Client: A tryptophan stands in a loop of this site, among arginines and hydrophobic side chains. The target is a PH domain-containing protein from Micromonospora, possibly just one domain, and the binder is a nanobody, numbered sequentially.

Target: MWRRNFHPRLSAGPEGLILRGQWRTIRVPWSAVVRCDAGYHGITITCVDGSRVVAPAPQRSNLSRWLGRETRADVVAAYLERRAREHRRMSAGAPPRLPYEG

Starting binder: QVQLAESGGGLVQPGGSLRLSCSASGGDDIIFAEGWYRQAPGKQRELVASIFPFEDYGTNYADSVKGRFTISRDNVEKRVYLEMNNLKPEDTAVYYCNAEAFYNEYWGQGTQVTVSS

Predicted complex (target, then binder):
């Protein structure tokens, strides 16, 4: 018998973000991303349809070496938000795709 | 999970050049910074150069290598390079590729650079 992981795992690819949970996978195309905010719980991704997807951060406390007391989650949230902006510039106004399961 | 592999080390004469390469494979972690560190025998590991994926954080260099070393990233091939020019005996060390990511930090096994007349 082995324990199931209840925390979804976030990854990023060419098409967007992938949040793999215990029971389901949520895919968030880059065009769906409006904002990424880091908090105590991890990263909250706000999407164009108003939905919110939460990616829990790992419980690590050794991040003081990173700029201006930013956490690893702060840096990653900023990075992901900039990737989404870059995608929007390169897509030249194509309509956004919404988050989906799959 | 993520595995880093360095290549391009070797023996060169002072004033020579080498190009180190680091490739990342496996895993699905979100890498937001990469860099090169070096460690000479009996010394502590030190940062040589670092690079972030976007301009706001840019590139950073140790003072001892500024103007001689250049870090760059090929986003298509997922490779980080360290171009080392005008090499000096003081640059002799094992060079390690490093990646900072959302879940973990990753290190390569190292590649030896020896600068000897």
């Amino acid at each position: 018998m082995w324990r199931r992981n209840f925390h979804p795992r976030l990854s990023a690819g060419p098409e967007g973000l992938i949040l793999r949970g215990q029971w389901r996978t949520i895919r968030v195309p880059w065009s769906a991303v409006v904002r990424c905010d880091a908090g105590y719980h991890g990263i909250t991704i706000t999407c164009v349809d108003g939905s919110r997807v939460v990616a829990p951060a790992p419980q690590r406390s050794n991040l003081s070496r990173w700029l201006g007391r930013e956490t690893r989650a702060d840096v990653v949230a900023a990075y992901l938000e900039r990737r989404a902006r870059e995608h929007r510039r390169m897509s030249a106004g194509a309509p956004p795709r919404l988050p989906y399961e799959g | 999970q993520v595995q880093l592999a360095e290549s391009g080390g070797g023996l060169v004469q002072p004033g020579g050049s080498l190009r180190l390469s680091c490739s990342a494979s496996g895993g699905d972690d979100i890498i937001f910074a990469e860099g090169w560190y070096r460690q000479a025998p009996g010394k502590q590991r030190e940062l040589v150069a670092s690079i972030f994926p976007f301009e706001d954080y840019g590139t950073n260099y140790a003072d001892s290598v500024k103007g001689r070393f250049t870090i760059s990233r090929d986003n298509v091939e997922k490779r980080v390079y360290l171009e080392m020019n005008n090499l000096k005996p003081e640059d002799t060390a094992v060079y390690y590729c490093n990646a900072e990511a959302f879940y973990n930090e990753y290190w390569g096994q190292g590649t030896q650079v020896t600068v000897s007349s």

Consultant: Every structure and binding change here comes from a model's prediction, not a measurement. Mutations are in the binder; the residues they contact are the target's.

Client: Binder Phe52 rests on target Trp66, and Phe102 on Ile43, Pro58, Ala73 and Val76. What happens to binding with F52L and F102Y?

Consultant: It probably deteriorates sharply. Leu52 moves to Leu67, while Tyr102 hydrogen-bonds to the Pro56 backbone. Either the lost ring or a hydroxyl in a hydrophobic pocket could be responsible.

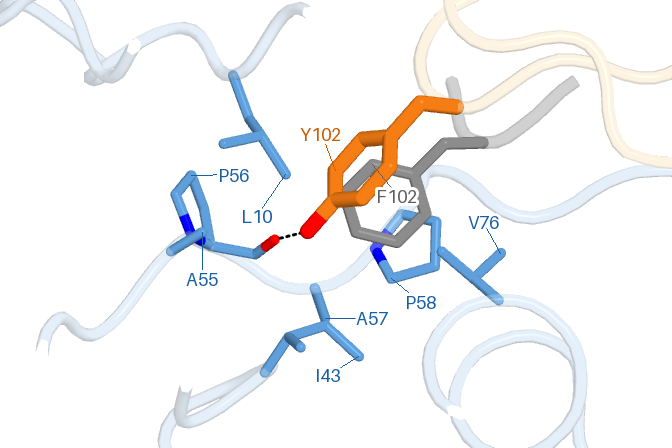
F102Y near target Ile43, Pro56 and Pro58, with the old side chain gray, the new orange and the target blue. In every panel, a dashed line is a polar contact in that particular model; the text goes by what most predictions agree on, which may be fewer bonds.

Client: Phe54 lies against target Tyr79 and Arg82. Should F54M keep, gain or lose binding?

Consultant: It is likely to gain, and becomes the incumbent. Met54 contacts Val75, Val76 and Tyr79, with a backbone hydrogen bond to Arg82. A flexible chain may fit this helix better.

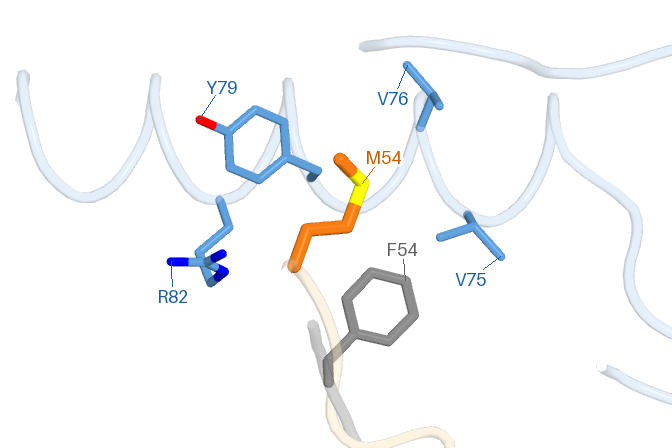
F54M by target Val75, Val76, Tyr79 and Arg82, with the old binder overlaid on the new pose.

Client: Phe32 touches target Leu67, Arg72 and Val75. Tyr103 covers Pro8 through Leu10 and Pro58, and hydrogen-bonds to the Pro56 backbone. Would F32Y with Y103F beat the incumbent?

Consultant: Probably not; they'd be even, so the incumbent stays. Tyr32 hydrogen-bonds to Ser61 and Arg72, perhaps offsetting the bond Phe103 loses.

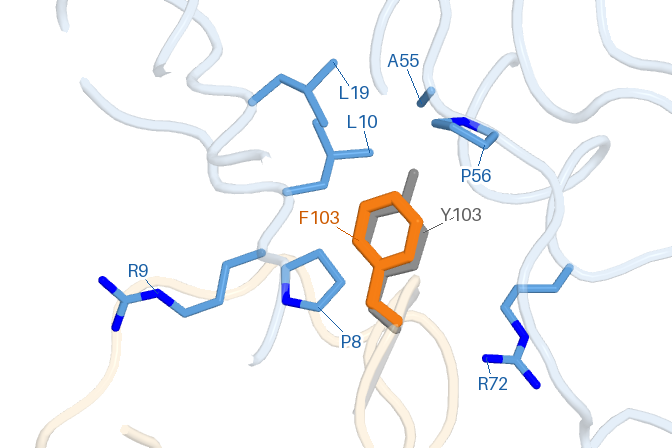
Y103F near target Pro8, Leu10 and Pro56.

Client: Phe102 fills the target pocket around Leu10, Ile43 and Val76, with Tyr103 alongside on Pro56. Do F102W and Y103F weaken or strengthen binding?

Consultant: They weaken it, by prediction. Trp102 reaches Gly42 and bonds to the Pro56 backbone, which Phe103 cannot do. Binder Ile30 loses Val76, so the larger ring may crowd the pocket.

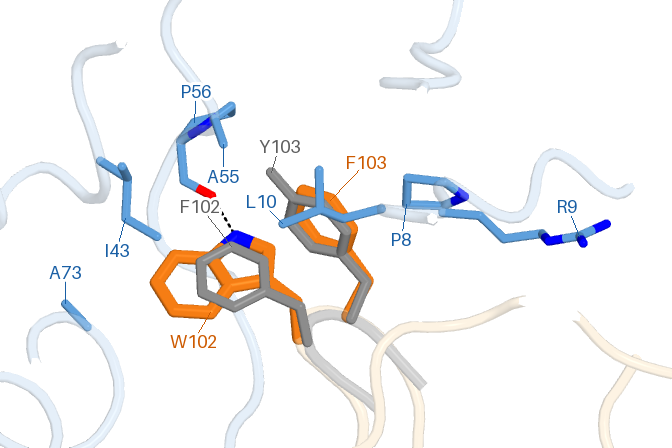
F102W and Y103F near target Leu10, Ile43 and Pro56.

Client: Phe52 touches target Trp66 and Leu67, and Tyr103 spans Pro8 to Pro58. After F52T and Y103L, how well does it bind?

Consultant: Probably far less well. Thr52 has no lasting contact, and Leu103 keeps only Pro8 and Arg9. Both seem too small to replace the rings.

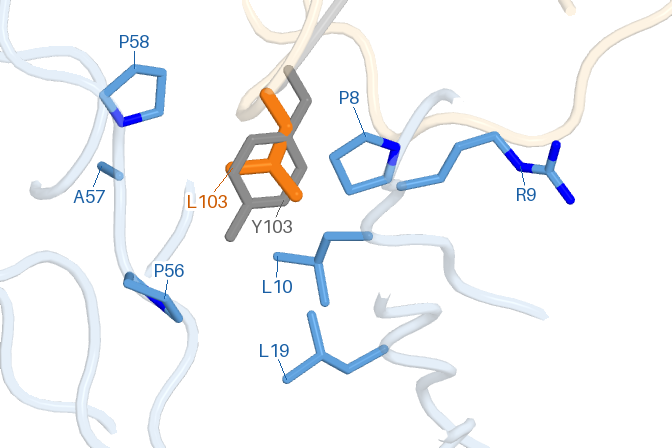
Y103L near target Pro8, Arg9 and Pro56.

Client: Ser50 touches target Trp66, and Phe102 sits in its pocket. What do S50E and F102L do?

Consultant: Binding probably deteriorates. Glu50 forms a salt bridge with Arg65, but the pose shifts and Leu102 misses Ile43, Arg72 and Ala73, suggesting an underfilled pocket.

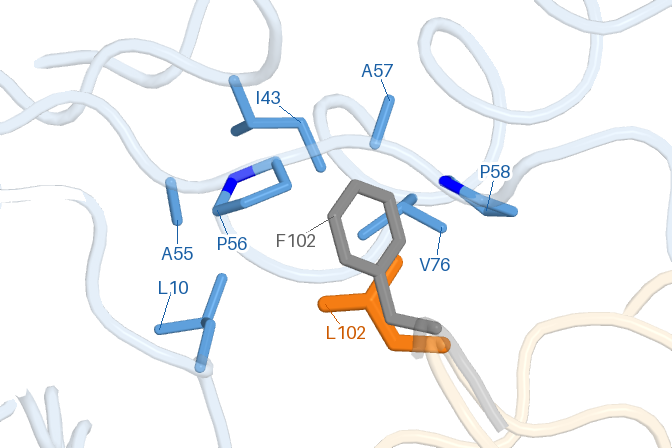
F102L near target Leu10, Ile43 and Val76.

Client: Ser50 still meets target Trp66, while Asn104 hydrogen-bonds to the Pro8 backbone. What is expected of S50R with N104R?

Consultant: A large predicted loss. The binder shifts, Arg50 pairs with Glu86 but approaches Arg89, and Arg104 finds no steady partner. This arginine-rich surface may repel added positive charge.

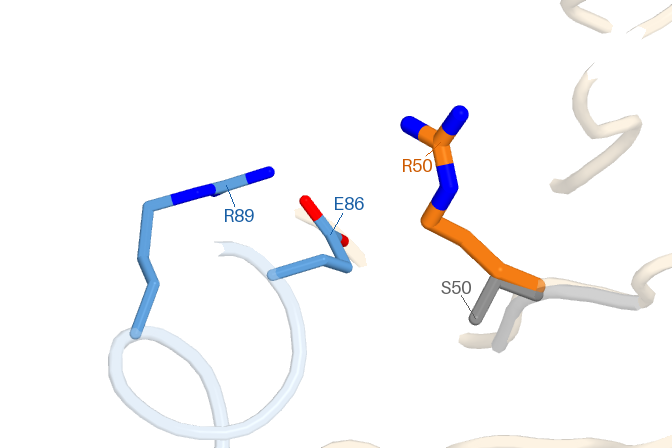
S50R by target Glu86 and Arg89, with the old binder overlaid on the new pose.

Client: Glu55 only grazes target Arg82. Would E55D outdo the incumbent?

Consultant: Probably not; they'd tie, and Glu55 stays. Asp55 merely brushes Val75, so neither acid seems to contribute much here.

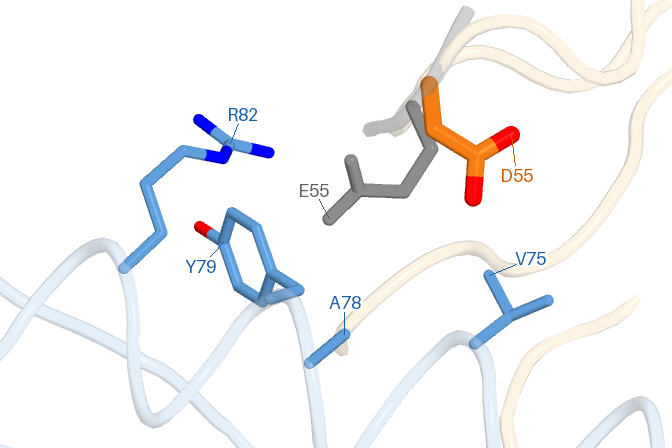
E55D near target Val75 and Arg82.

Client: Asp28 forms salt bridges with target Arg9 and Arg20 and hydrogen bonds with Ser11; Phe102 holds the Ile43 pocket. Do D28S and F102P strengthen or weaken binding?

Consultant: They weaken it greatly in the model. The pose moves, Ser28 only skims Ala12, and Pro102 retains just Val76. Two apparent anchors vanish together.

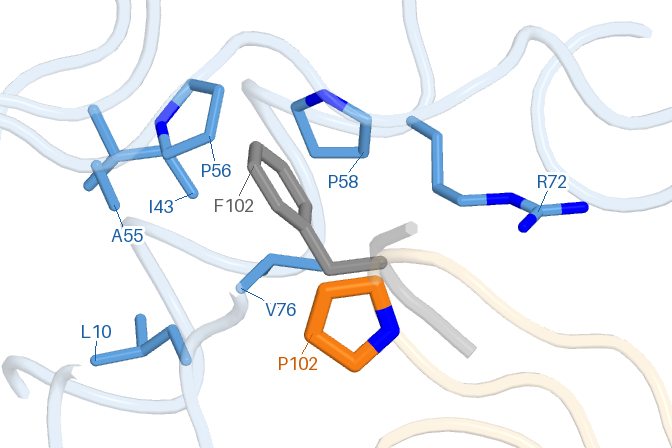
F102P near target Ile43, Pro58 and Val76.

Client: Phe32 contacts target Leu67, Arg72 and Val75; Met54 contacts Val75, Val76 and Tyr79. How does it bind after F32W and M54F?

Consultant: Probably better, making this the incumbent. Trp32 adds Val76 as Phe54 gives it up. Since phenylalanine earlier trailed methionine at 54, the broader ring at 32 is the likelier cause.

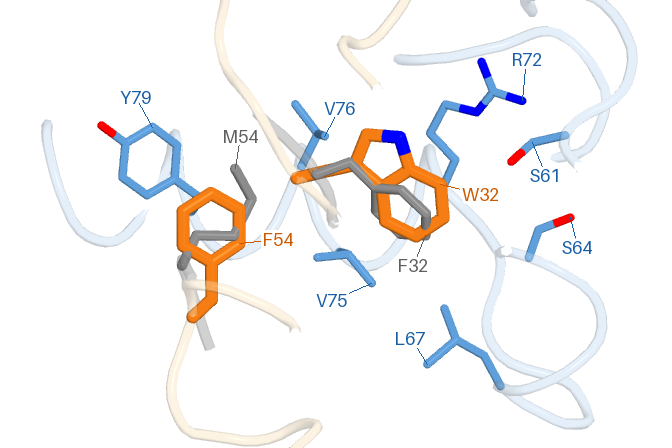
F32W and M54F along target Leu67, Arg72, Val76 and Tyr79.

Client: Trp32 now lies on target Leu67, Arg72, Val75 and Val76, and Asn104 bonds to Pro8. What happens with W32Q and N104H?

Consultant: Binding probably falls steeply. In a shifted pose, Gln32 hydrogen-bonds to Thr71 and the Gln59 backbone, while His104 hardly reaches Arg9 and Gln59. Polar bonds may be poor substitutes for hydrophobic packing here.

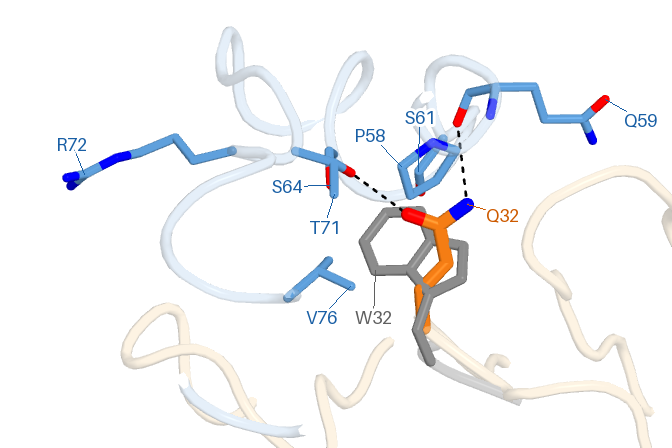
W32Q near target Gln59, Thr71 and Arg72.

Client: Tyr57 sits against target Leu67, Glu70 and Val75. Is Y57W expected to keep, gain or lose binding?

Consultant: It is likely to lose a great deal. Trp57 trades Glu70 for Ala78 and Tyr79, and binder Asp28 leaves Ser11. The different ring may disturb how the whole binder sits.

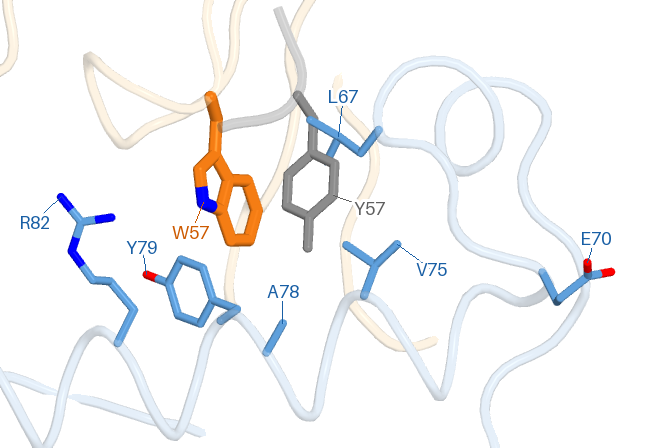
Y57W near target Glu70, Ala78 and Tyr79.

Client: Phe54 touches target Val75 and Tyr79, and Glu100 pairs with Arg72. Would F54I with E100D beat the incumbent?

Consultant: Most likely yes, and both carry forward. Ile54 recovers Val76 and the backbone bond to Arg82, as methionine had them, while Asp100 bridges Arg60 and Arg72. Either could explain the gain.

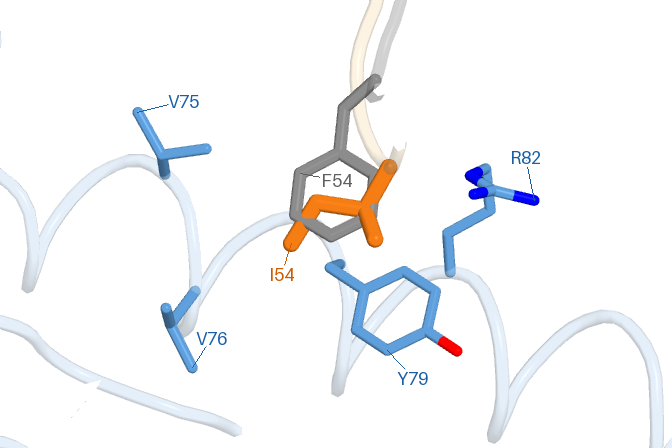
F54I by target Val75, Val76, Tyr79 and Arg82.

Client: Ser50 now just brushes target Trp66, and Glu105 brushes Arg60 and Leu63. Do S50W and E105W weaken or strengthen binding?

Consultant: The prediction is much weaker. Trp50 meets Leu63 and Trp66, and Trp105 meets Asn62, but binder Ile30 loses its backbone bond to Leu10. Peripheral bulk may strain the central contacts.

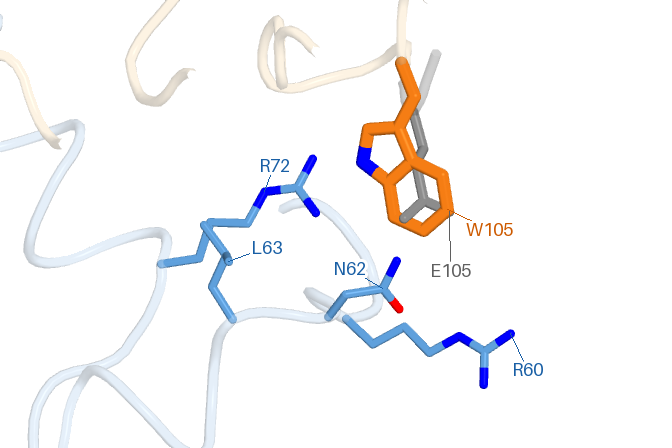
E105W near target Arg60, Asn62 and Leu63.

Client: Tyr103 packs against target Pro8 through Leu10, Leu19, Pro56 and Pro58. How well does Y103R bind?

Consultant: Probably much less well. Arg103 holds no stable contact, the pose shifts, and binder Asp28 loses its Arg9 salt bridge. A cation seems unsuited to a hydrophobic patch flanked by arginines.

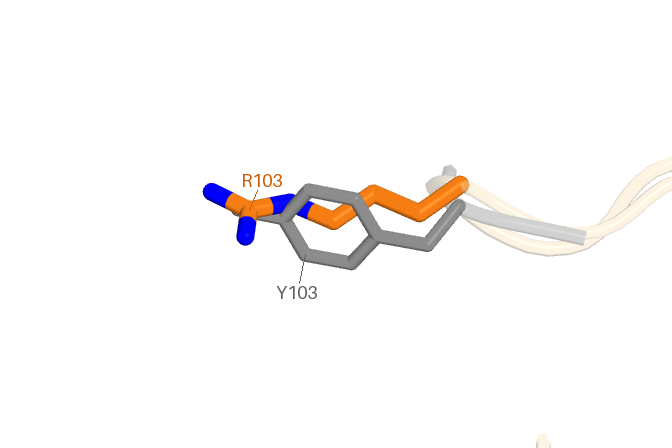
Y103R, with the old binder overlaid on the new pose and no target residue close enough to draw.

Client: Tyr57 still touches target Leu67, Glu70 and Val75. What does Y57F do?

Consultant: Binding probably deteriorates badly. Phe57 contacts only Asp74 and Val75, and binder residues 103 and 104 lose backbone bonds to Arg60. The hydroxyl may help position the ring, though the contacts don't show how.

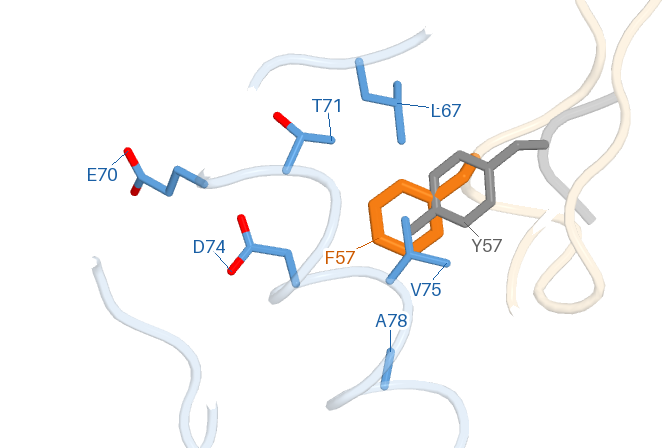
Y57F near target Leu67, Glu70, Asp74 and Val75.

Client: Asp28 binds target Arg9, Ser11 and Arg20; Ile54 covers Val75, Val76 and Tyr79. What is expected of D28N with I54A?

Consultant: They are likely to lose heavily. Asn28 makes only a backbone bond with Ala12, and Ala54 keeps only Tyr79. Lost charge and lost packing may both count.

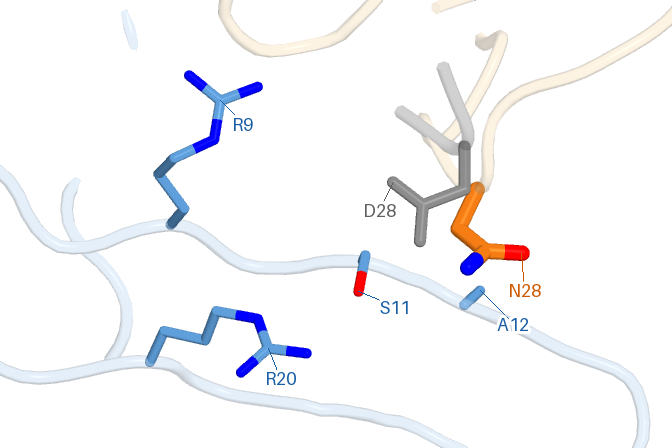
D28N near target Arg9, Ser11, Ala12 and Arg20.

Client: Asp29 leans on target Arg9, and Glu105 lightly touches Arg60 and Leu63. Would D29G with E105D surpass the incumbent?

Consultant: Probably not; it would fall far short. The model cannot place this variant reliably, so contacts offer no explanation.

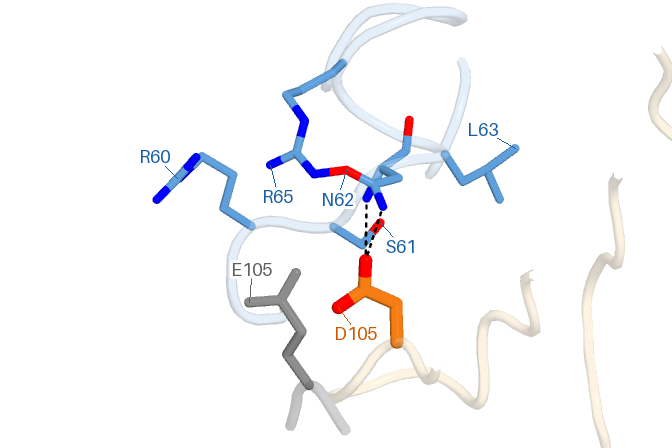
E105D near target Arg60, Leu63 and Arg65.

Client: Asp28 pairs with target Arg9 and Arg20, and Phe52 touches Leu67. Do D28S and F52M weaken or strengthen binding?

Consultant: They weaken it markedly, as modelled. Met52 adds Val75, while Ser28 bonds only to the Ala12 backbone. Binder Asp29 takes over the Arg9 salt bridge, apparently without making up the loss.

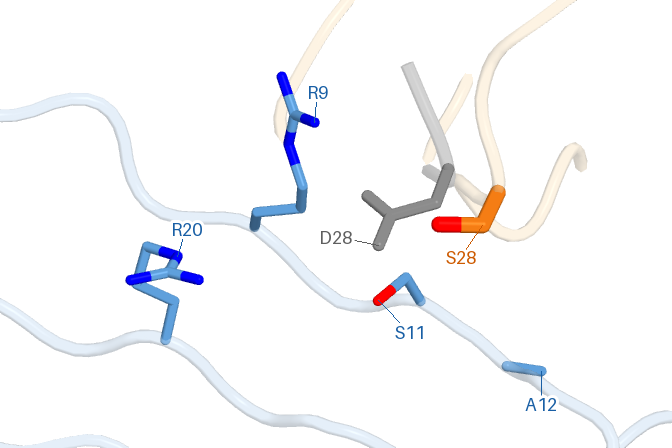
D28S near target Arg9, Ala12 and Arg20.

Client: Which design is best overall?

Consultant: The one carrying F32W, F54I and E100D. It is predicted to bind far better than the start, with a confidently modelled interface.

Final binder: QVQLAESGGGLVQPGGSLRLSCSASGGDDIIWAEGWYRQAPGKQRELVASIFPIEDYGTNYADSVKGRFTISRDNVEKRVYLEMNNLKPEDTAVYYCNADAFYNEYWGQGTQVTVSS

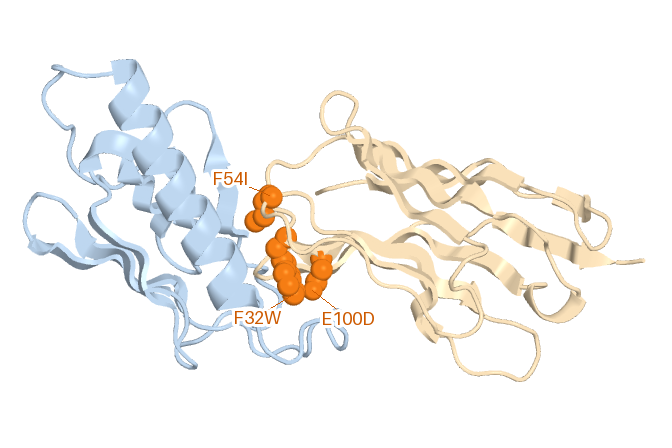
The final complex, target pale blue and binder pale orange, with side chains changed from the start as orange spheres.

Client: So what does this target want?

Consultant: The predictions favor hydrophobic packing bordered by acids. Binder Phe102 suits the pocket at target Ile43, and position 103 wants an aromatic ring against Leu10 and Pro56. Along the target helix bearing Val75, Val76 and Tyr79, they favor tryptophan at binder position 32, isoleucine or methionine at 54, and tyrosine at 57. Binder Ile30, never varied, links that helix to the Leu10 strand. For charge, they favor binder Asp28 facing target Arg9 and Arg20, and Asp100 facing Arg60 and Arg72.

They disfavor arginine at 103 and either tested substitute at 57. Added bulk or charge at 50, and replacing Asp28, Phe52, Phe102 or Asn104, also look unfavorable, though those mutations only appear in pairs, so their individual costs remain uncertain.